A nanobody against pyruvate synthase from Vulcanisaeta

The surface we are looking at is mostly helical, with strands to one side and a loop near the end of the chain. It belongs to pyruvate synthase from Vulcanisaeta, possibly a single domain of it, and our binder, a nanobody, covers it with CDR2 and CDR3. Nothing here has been measured at the bench: every structure and every effect on binding is computed.

Here is the target: MSEVREIIFYGKSGDGVHAVADQLVQRLIKQGFYVISYPEYDPERRETLAKIHVRVSREPIHVRGPVMNPEIAVFFDVRLLRDNQEALGARKIIVNSPSRELVTKYVGNVNGEIISINLNELRRTGADYTTQVVNLIIDTLLNGYTR

And here is the starting nanobody: QVQLVESGGGLVQAGDSLRLSCAASGRTSSLLGSGWFRQALGKEREFVAVINLIFGRTYYTDSVKGRFTISRDNAKNTVYLQMNSLKPEDTAVYYCARSRRSLLAELRSESGMDYWGQGTQVTVSS

Modelled complex:
């Protein structure tokens, strides 16, 4: 099996998106995966988007360019769903939102699974939310890989 | 300092349903994962279903997929196993367990669990 798995993270500067993506990459590399990660920046000083493109494989990765059709899309701000239509085709859409109802208002119906998480509530529990979000993503990916 | 109490076991006929409950008490705030394991007579204990208590993600052993559902009620500090379309092969003592870990791959192993219940017998007659 040599399938390349593709993830896009969507967030804003300072919301924790980079920390989650960085930990995911490091943990996957330590588990023996090949990982390519590259940020996409808007040089025009917009605060509304930080995109991070991630590819993961058990084999060397030869695919180039930005991720166009992610398998997993991770949104740190529910409002970003409106402007990032490529993510609506993902099999898993993980979105930071106070409720699933609010997610539905932003996107309506999608074909994939929506996983609504509330990072503010998670922070209040004392859990390391970065690690817990990374664990969620790794659990999703493990179905396609063995050590 | 954590106590787990299972309930809901019993004797049923093939095709019936049962719902197991596992109520936790004590210092449970650091427990981020849970699961059900079972041990049939003369066999090793095996995982049945596991759940990440943070996000509610689940994983099932192949023989129960589509028939069993693990769920949680965090307000009651309780985890459930709904067992539908029961088969004689499901006969076992069912144990609930809790863990400080939340990664599903680690919860599938007995070594990934920190606290265990006493077990409840499920017997499915043909």
């Amino acid at each position: 099996m040599s399938e390349v798995r593709e993830i896009i993270f969507y967030g804003k500067s300072g919301d924790g998106v980079h920390a989650v993506a960085d930990q995911l990459v490091q943990r996957l590399i330590k588990q023996g995966f090949y990982v390519i990660s590259y940020p996409e920046y808007d040089p025009e000083r917009r605060e509304t988007l930080a995109k991070i493109h991630v590819r993961v494989s058990r084999e060397p990765i030869h695919v180039r360019g930005p991720v166009m059709n992610p398998e997993i899309a991770v949104f740190f701000d529910v409002r970003l769903l409106r402007d990032n239509q490529e993510a609506l085709g993902a099999r898993k859409i993980i979105v930071n939102s106070p409720s699933r109802e609010l997610v539905t208002k932003y996107v309506g119906n999608v074909n994939g699974e929506i996983i609504s998480i509330n990072l503010n509530e998670l922070r209040r529990t004392g859990a390391d939310y970065t690690t817990q979000v990374v664990n969620l993503i790794i659990d999703t990916l493990l179905n396609g890989y063995t050590r | 300092q954590v106590q787990l109490v299972e309930s809901g076991g019993g004797l049923v006929q093939a095709g019936d349903s049962l719902r197991l409950s596992c109520a936790a008490s004590g210092r449970t705030s650091s427990l981020l994962g849970s699961g059900w394991f079972r041990q049939a007579l003369g066999k090793e204990r095996e995982f049945v279903a596991v759940i990440n208590l943070i996000f509610g993600r689940t994983y099932y052993t192949d023989s129960v997929k589509g028939r069993f559902t693990i769920s949680r009620d965090n307000a009651k500090n309780t985890v459930y196993l709904q067992m539908n379309s029961l088969k004689p092969e499901d006969t076992a003592v069912y144990y609930c367990a809790r863990s400080r870990r939340s990664l599903l791959a680690e919860l599938r192993s007995e070594s990934g669990m920190d606290y265990w219940g006493q077990g409840t017998q499920v017997t499915v007659s043909s």

Numbering is sequential along each chain, with no antibody scheme. From CDR2, I54 touches the target's Q132, F55 lies in a largely hydrophobic patch beside it, and R57 and Y59 add further contacts. From CDR3, S102, L103 and L104 follow the target helix from Q132 to D139. We compare each candidate with the best design so far, which we call the reference.

We begin with L103F, in CDR3, and predicted affinity goes down sharply. The leucine rests against the target's N135, I138 and D139, whereas with phenylalanine the model cannot place the binder reliably. A rigid ring may be too bulky for this spot on the helix.

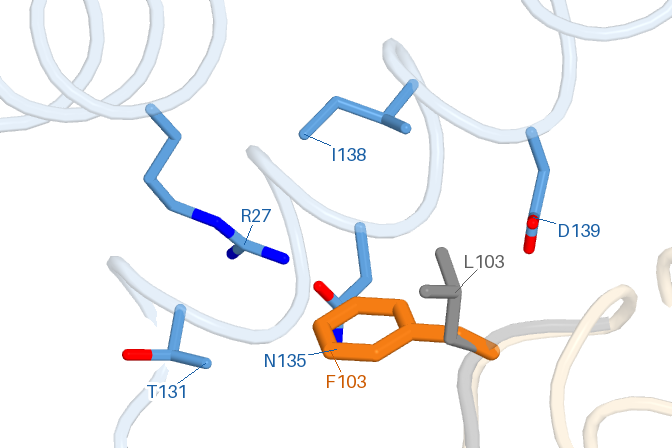
L103F laid onto the reference pose near the target's N135, I138 and D139, with the old side chain gray, the new one orange and target residues blue. These views use one predicted model apiece and draw its polar contacts as dashes; the text goes by what most predictions agree on, which may be fewer bonds.

Next is Y59Q, in CDR2, and from what the model says, it likely diminishes binding. Tyrosine and glutamine both touch the target's N143, but the binder shifts its position. That shared contact does not explain the loss, and we keep the tyrosine.

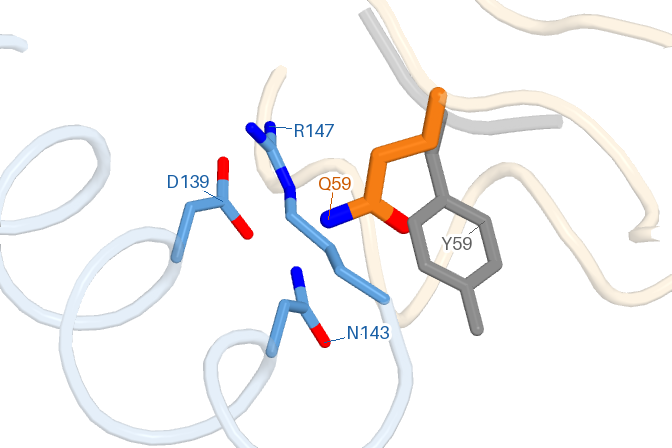
Y59Q beside the target's D139, N143 and R147.

The A105L candidate, in CDR3, is compared with the reference, and its predicted binding is judged better. Alanine only grazes the target's D139, while leucine reaches L142 and T146. The longer side chain plausibly buries nonpolar surface that a methyl group leaves exposed. This becomes the reference.

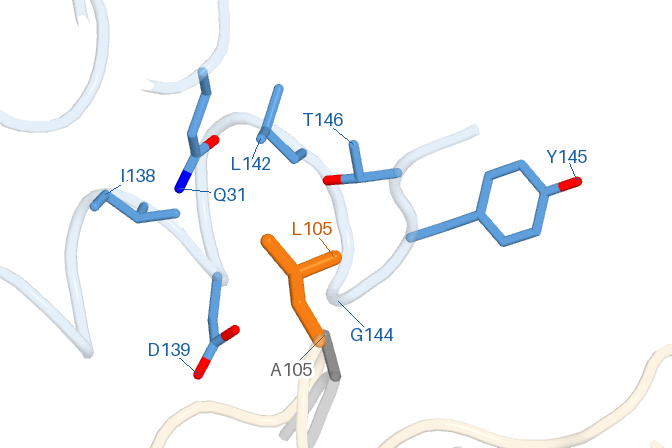
A105L with the target's D139, L142 and T146.

So, I54H in CDR2 versus the new reference: the candidate is predicted to bind far more weakly. Here the isoleucine leans on the target's L122, and histidine yields no trustworthy complex. A polar ring is probably a poor partner for that leucine.

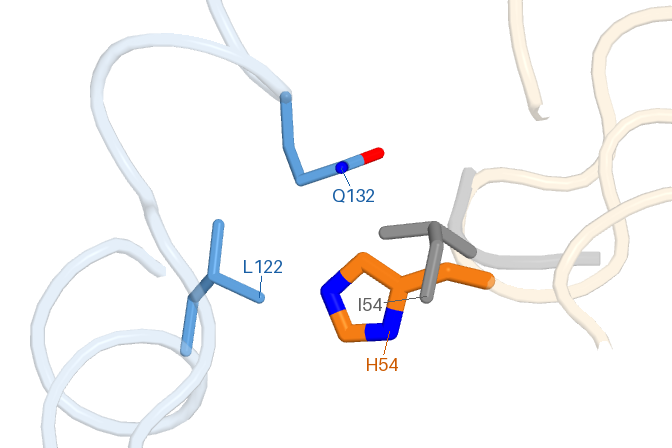
I54H laid onto the reference pose by the target's L122 and Q132.

Swap in L105H and the nanobody ends up a much weaker binder in the model. Leucine lies against the target's L142 and T146; with histidine, the docking becomes uncertain. Side-chain length alone seems insufficient here, and shape or hydrophobicity probably matters too.

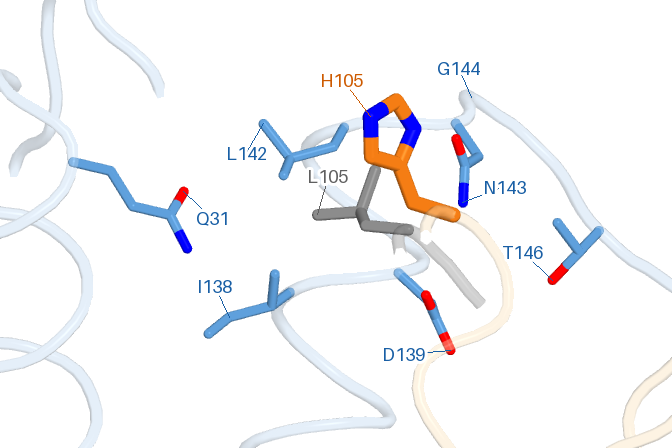
L105H near the target's D139, L142 and T146.

Predicted affinity for S102I, in CDR3, falls steeply. The serine hydrogen-bonds to the target's Q132 and N135, and the isoleucine candidate finds no dependable binding position. Isoleucine has no side-chain donor or acceptor, so it may crowd those amides while offering them no partner.

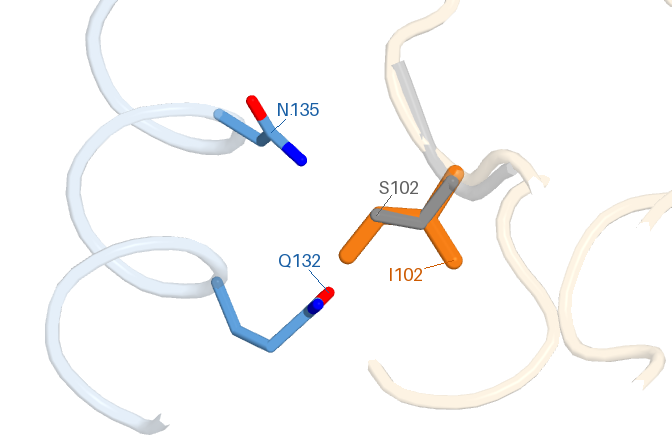
S102I laid onto the reference pose at the target's Q132 and N135.

According to the model, L103T likely diminishes binding a great deal. In place of leucine's contacts with the target's N135, I138 and D139, we get an unresolved interface. Since both a larger ring and a smaller polar residue fare badly, the site appears to suit leucine's particular size and shape.

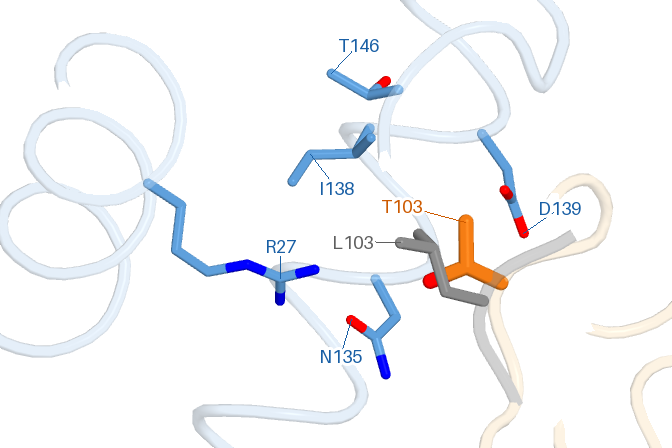
L103T beside the target's N135, I138 and D139.

A candidate with both Y59G and L103W goes up against the reference, and its predicted binding is judged far worse. Glycine removes the side chain touching the target's N143, tryptophan puts a large ring where leucine meets the helix, and no reliable complex emerges. Crowding at 103 would fit the phenylalanine result, but we cannot separate the two substitutions.

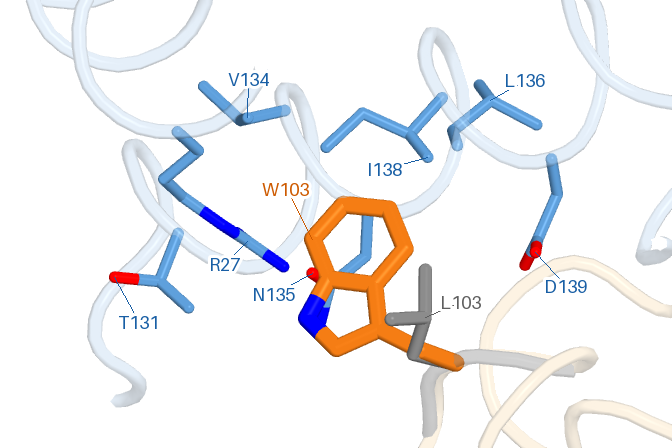
L103W laid onto the reference pose among the target's R27, N135, I138 and D139.

Now R57N in CDR2 together with S109R in CDR3, versus the reference: the candidate is predicted to bind tighter. The arginine at 57 forms a salt bridge with the target's E113 and touches I115 and L136, but it also sits near the positive K92. Asparagine keeps only the L136 contact, while neither residue at 109 has a lasting contact with the target. Relief of charge repulsion might outweigh the lost salt bridge, though neither substitution is tested alone. Both go into the reference.

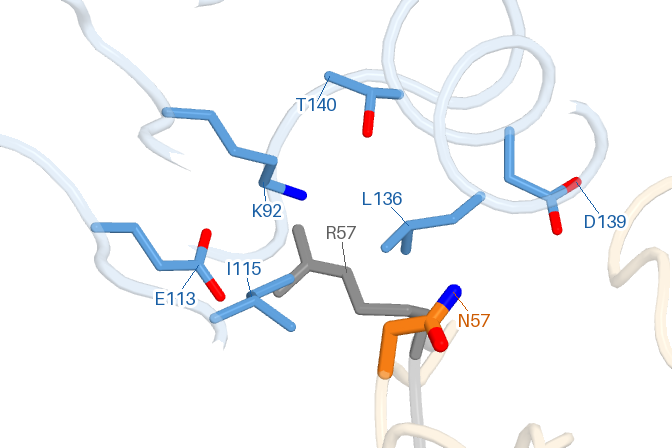
R57N with the target's K92, E113, I115 and L136.

Put in L105I and we have a weaker binder, by prediction. In the current reference, L105 makes a backbone hydrogen bond to the target's D139 and touches L142 and N143. Isoleucine keeps the bond and L142 but loses N143. The two are isomers, so branching closer to the backbone is the likely difficulty.

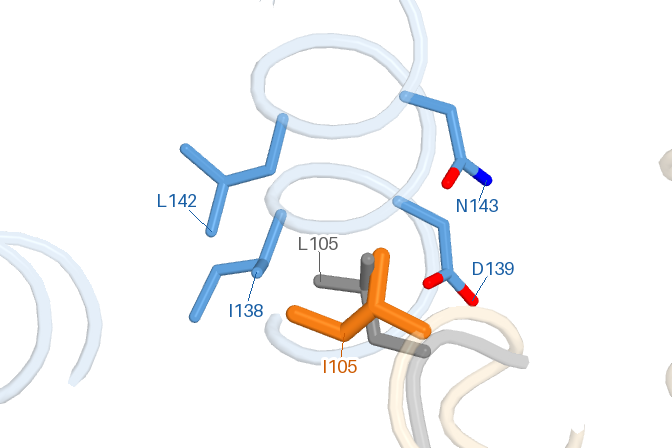
L105I near the target's D139, L142 and N143.

For S102D, predicted affinity goes up. Serine hydrogen-bonds to the target's Q132 and N135; aspartate gives up Q132, keeps a bond to N135 and also nestles against it. A carboxylate is a good acceptor for an amide, so a better fit to N135 may more than repay the loss. We carry D102 forward.

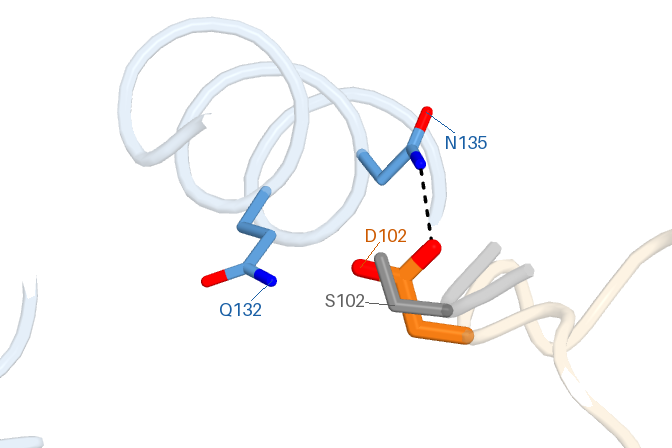
S102D at the target's Q132 and N135.

The model says that F55L, in CDR2, likely diminishes binding severely. Phenylalanine spans the target's I117, L122, Q132, V133 and L136, and with leucine the binder's placement becomes doubtful. Leucine is hydrophobic too, so this broad patch probably needs the ring's larger, flatter surface.

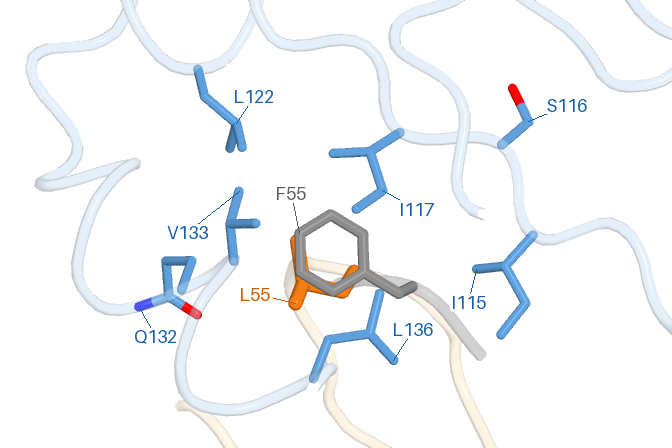
F55L in the patch around the target's I117, L122, V133 and L136.

F55L paired with L105V is weighed against the reference, and its computed binding is far worse. The ring leaves its hydrophobic patch, a shorter residue replaces the leucine touching the target's L142 and N143, and no credible complex results. F55L does this much damage alone, so we learn little about valine.

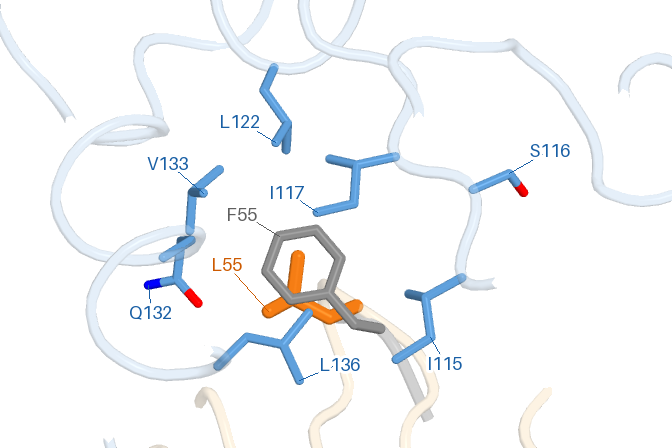
F55L, from the paired candidate, with the target's I117, L122, Q132 and L136.

So, D102S with L105F versus the reference: the candidate is expected to bind much more weakly. Serine recovers its hydrogen bond to the target's Q132 alongside the one to N135. Phenylalanine retains the D139 backbone bond and L142 but misses N143, and over in CDR2, F55 loses the target's V133. We already know the model prefers aspartate at 102; the ring may add to the cost, but its share is not isolated.

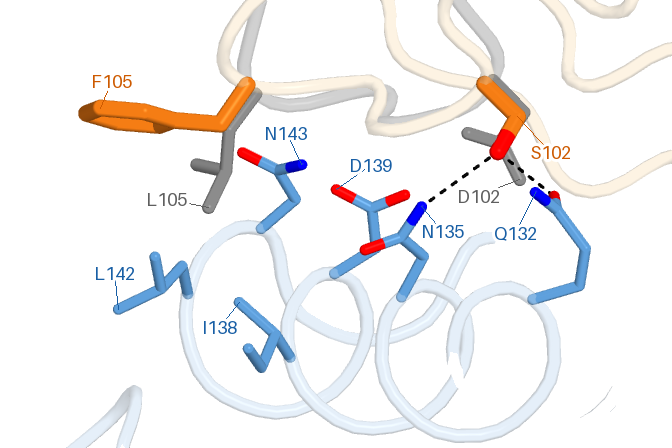
L105F and D102S along the target's Q132, N135, D139, L142 and N143.

Swap Y59Q into the present reference and the nanobody is predicted to bind about as well as before. Tyrosine touches the target's N143 and G144; glutamine keeps N143 and hydrogen-bonds to the backbone of D139. Meanwhile, the binder's L105 trades the target's N143 for I138. These exchanges may cancel out, and Y59 stays. Notice that the same substitution was unfavorable earlier, so its effect seems to depend on the rest of the binder.

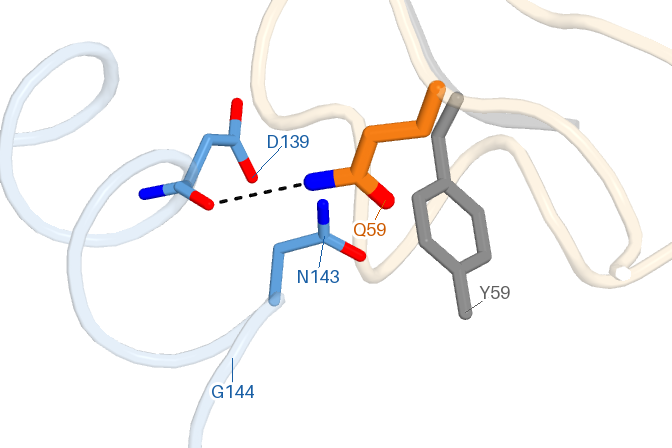
Y59Q beside the target's D139, N143 and G144.

With Y59F and L105Y together, predicted affinity drops a long way. Without its hydroxyl, residue 59 keeps the target's N143 but loses G144. Tyrosine at 105 gains a hydrogen bond to the target's Q31 and holds on to D139 and L142, yet loses N143. The new bond does not rescue the pair, and this comparison cannot divide the blame.

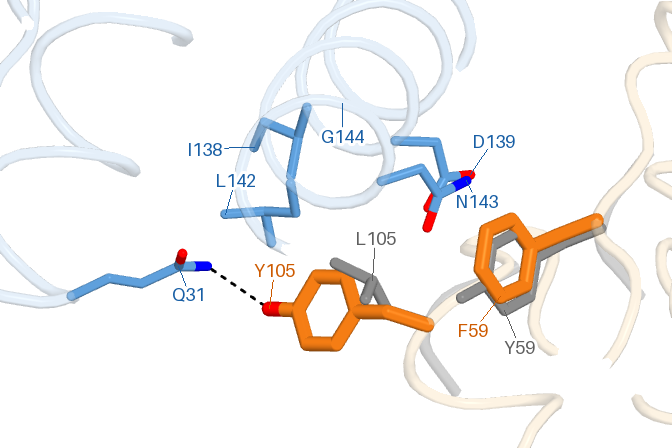
L105Y and Y59F with the target's Q31, D139, L142, N143 and G144.

From the model's account, L104F in CDR3 likely weakens binding greatly. The leucine lies against the target's D139 and hydrogen-bonds to it through the backbone; with phenylalanine there is no convincing arrangement of the two proteins. Phenylalanine has the same backbone, so perhaps its ring prevents the loop from approaching closely.

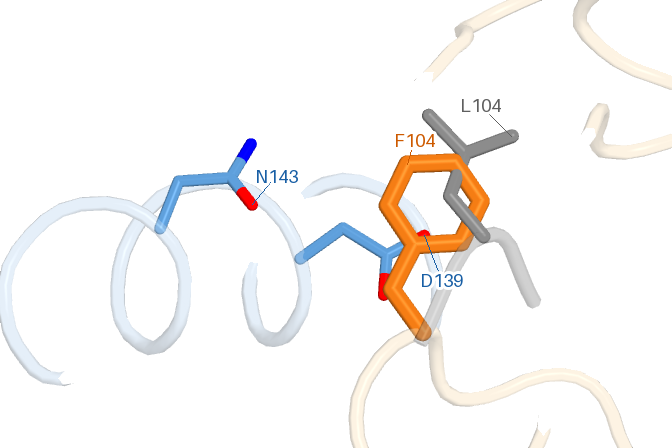
L104F near the target's D139 and N143.

L105Y on its own is set against the reference, and its predicted binding is judged far worse. Tyrosine preserves the backbone bond to the target's D139 and the L142 contact, but loses N143, and the binder's R108 loses its hydrogen bond to N143 as well. The ring may be disturbing the neighboring loop. This substitution could by itself account for the loss with Y59F, whose own effect remains unknown.

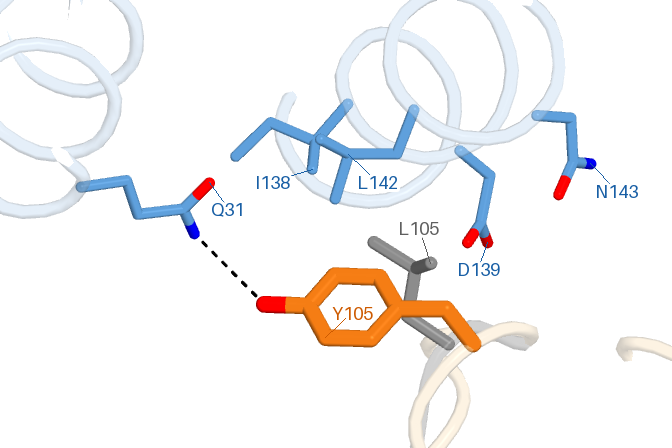
L105Y with the target's Q31, D139, L142 and N143.

The best design overall therefore carries R57N, S102D, A105L and S109R. It is predicted to bind far better than the starting nanobody, and the model is confident in its interface.

Here is its sequence: QVQLVESGGGLVQAGDSLRLSCAASGRTSSLLGSGWFRQALGKEREFVAVINLIFGNTYYTDSVKGRFTISRDNAKNTVYLQMNSLKPEDTAVYYCARSRRDLLLELRRESGMDYWGQGTQVTVSS

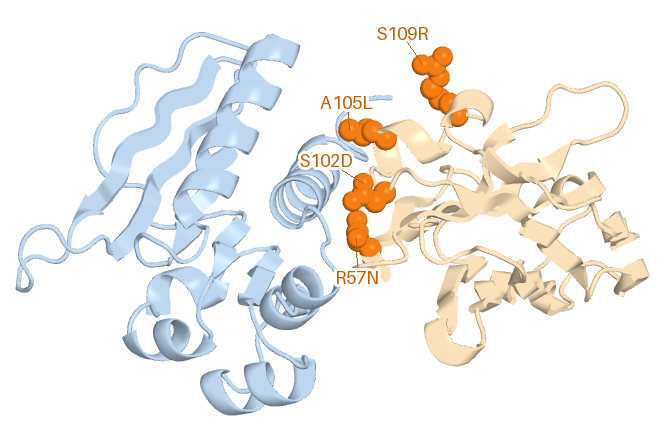
The whole final complex, with the target pale blue, the binder pale orange and the side chains that differ from the start as orange spheres.

What, then, does this target want from a binder? In CDR2, the predictions favor a phenylalanine at 55 to cover the target's I117, L122, V133 and L136, with a hydrophobic isoleucine beside it at 54. Asparagine at 57 is favored only as a pair with R109. Position 59 can be more forgiving, with tyrosine and glutamine about level in the later design.

In CDR3, they favor a small hydrogen-bonding residue at 102, aspartate over serine, facing the target's N135. Then come leucines at 103, 104 and 105, lying along the helix from N135 to L142, with the backbone of the latter two bonded to D139. The target's N143 also deserves attention: the binder's Y59, L105 and R108 all meet it, although keeping that contact is no guarantee.

The predictions argue against rings anywhere from 103 to 105, threonine at 103, isoleucine at 102 or 105, histidine at 54 and leucine at 55. In these models, the broad hydrophobic patch suits an aromatic ring, while the neighboring helix face suits the shape of leucine.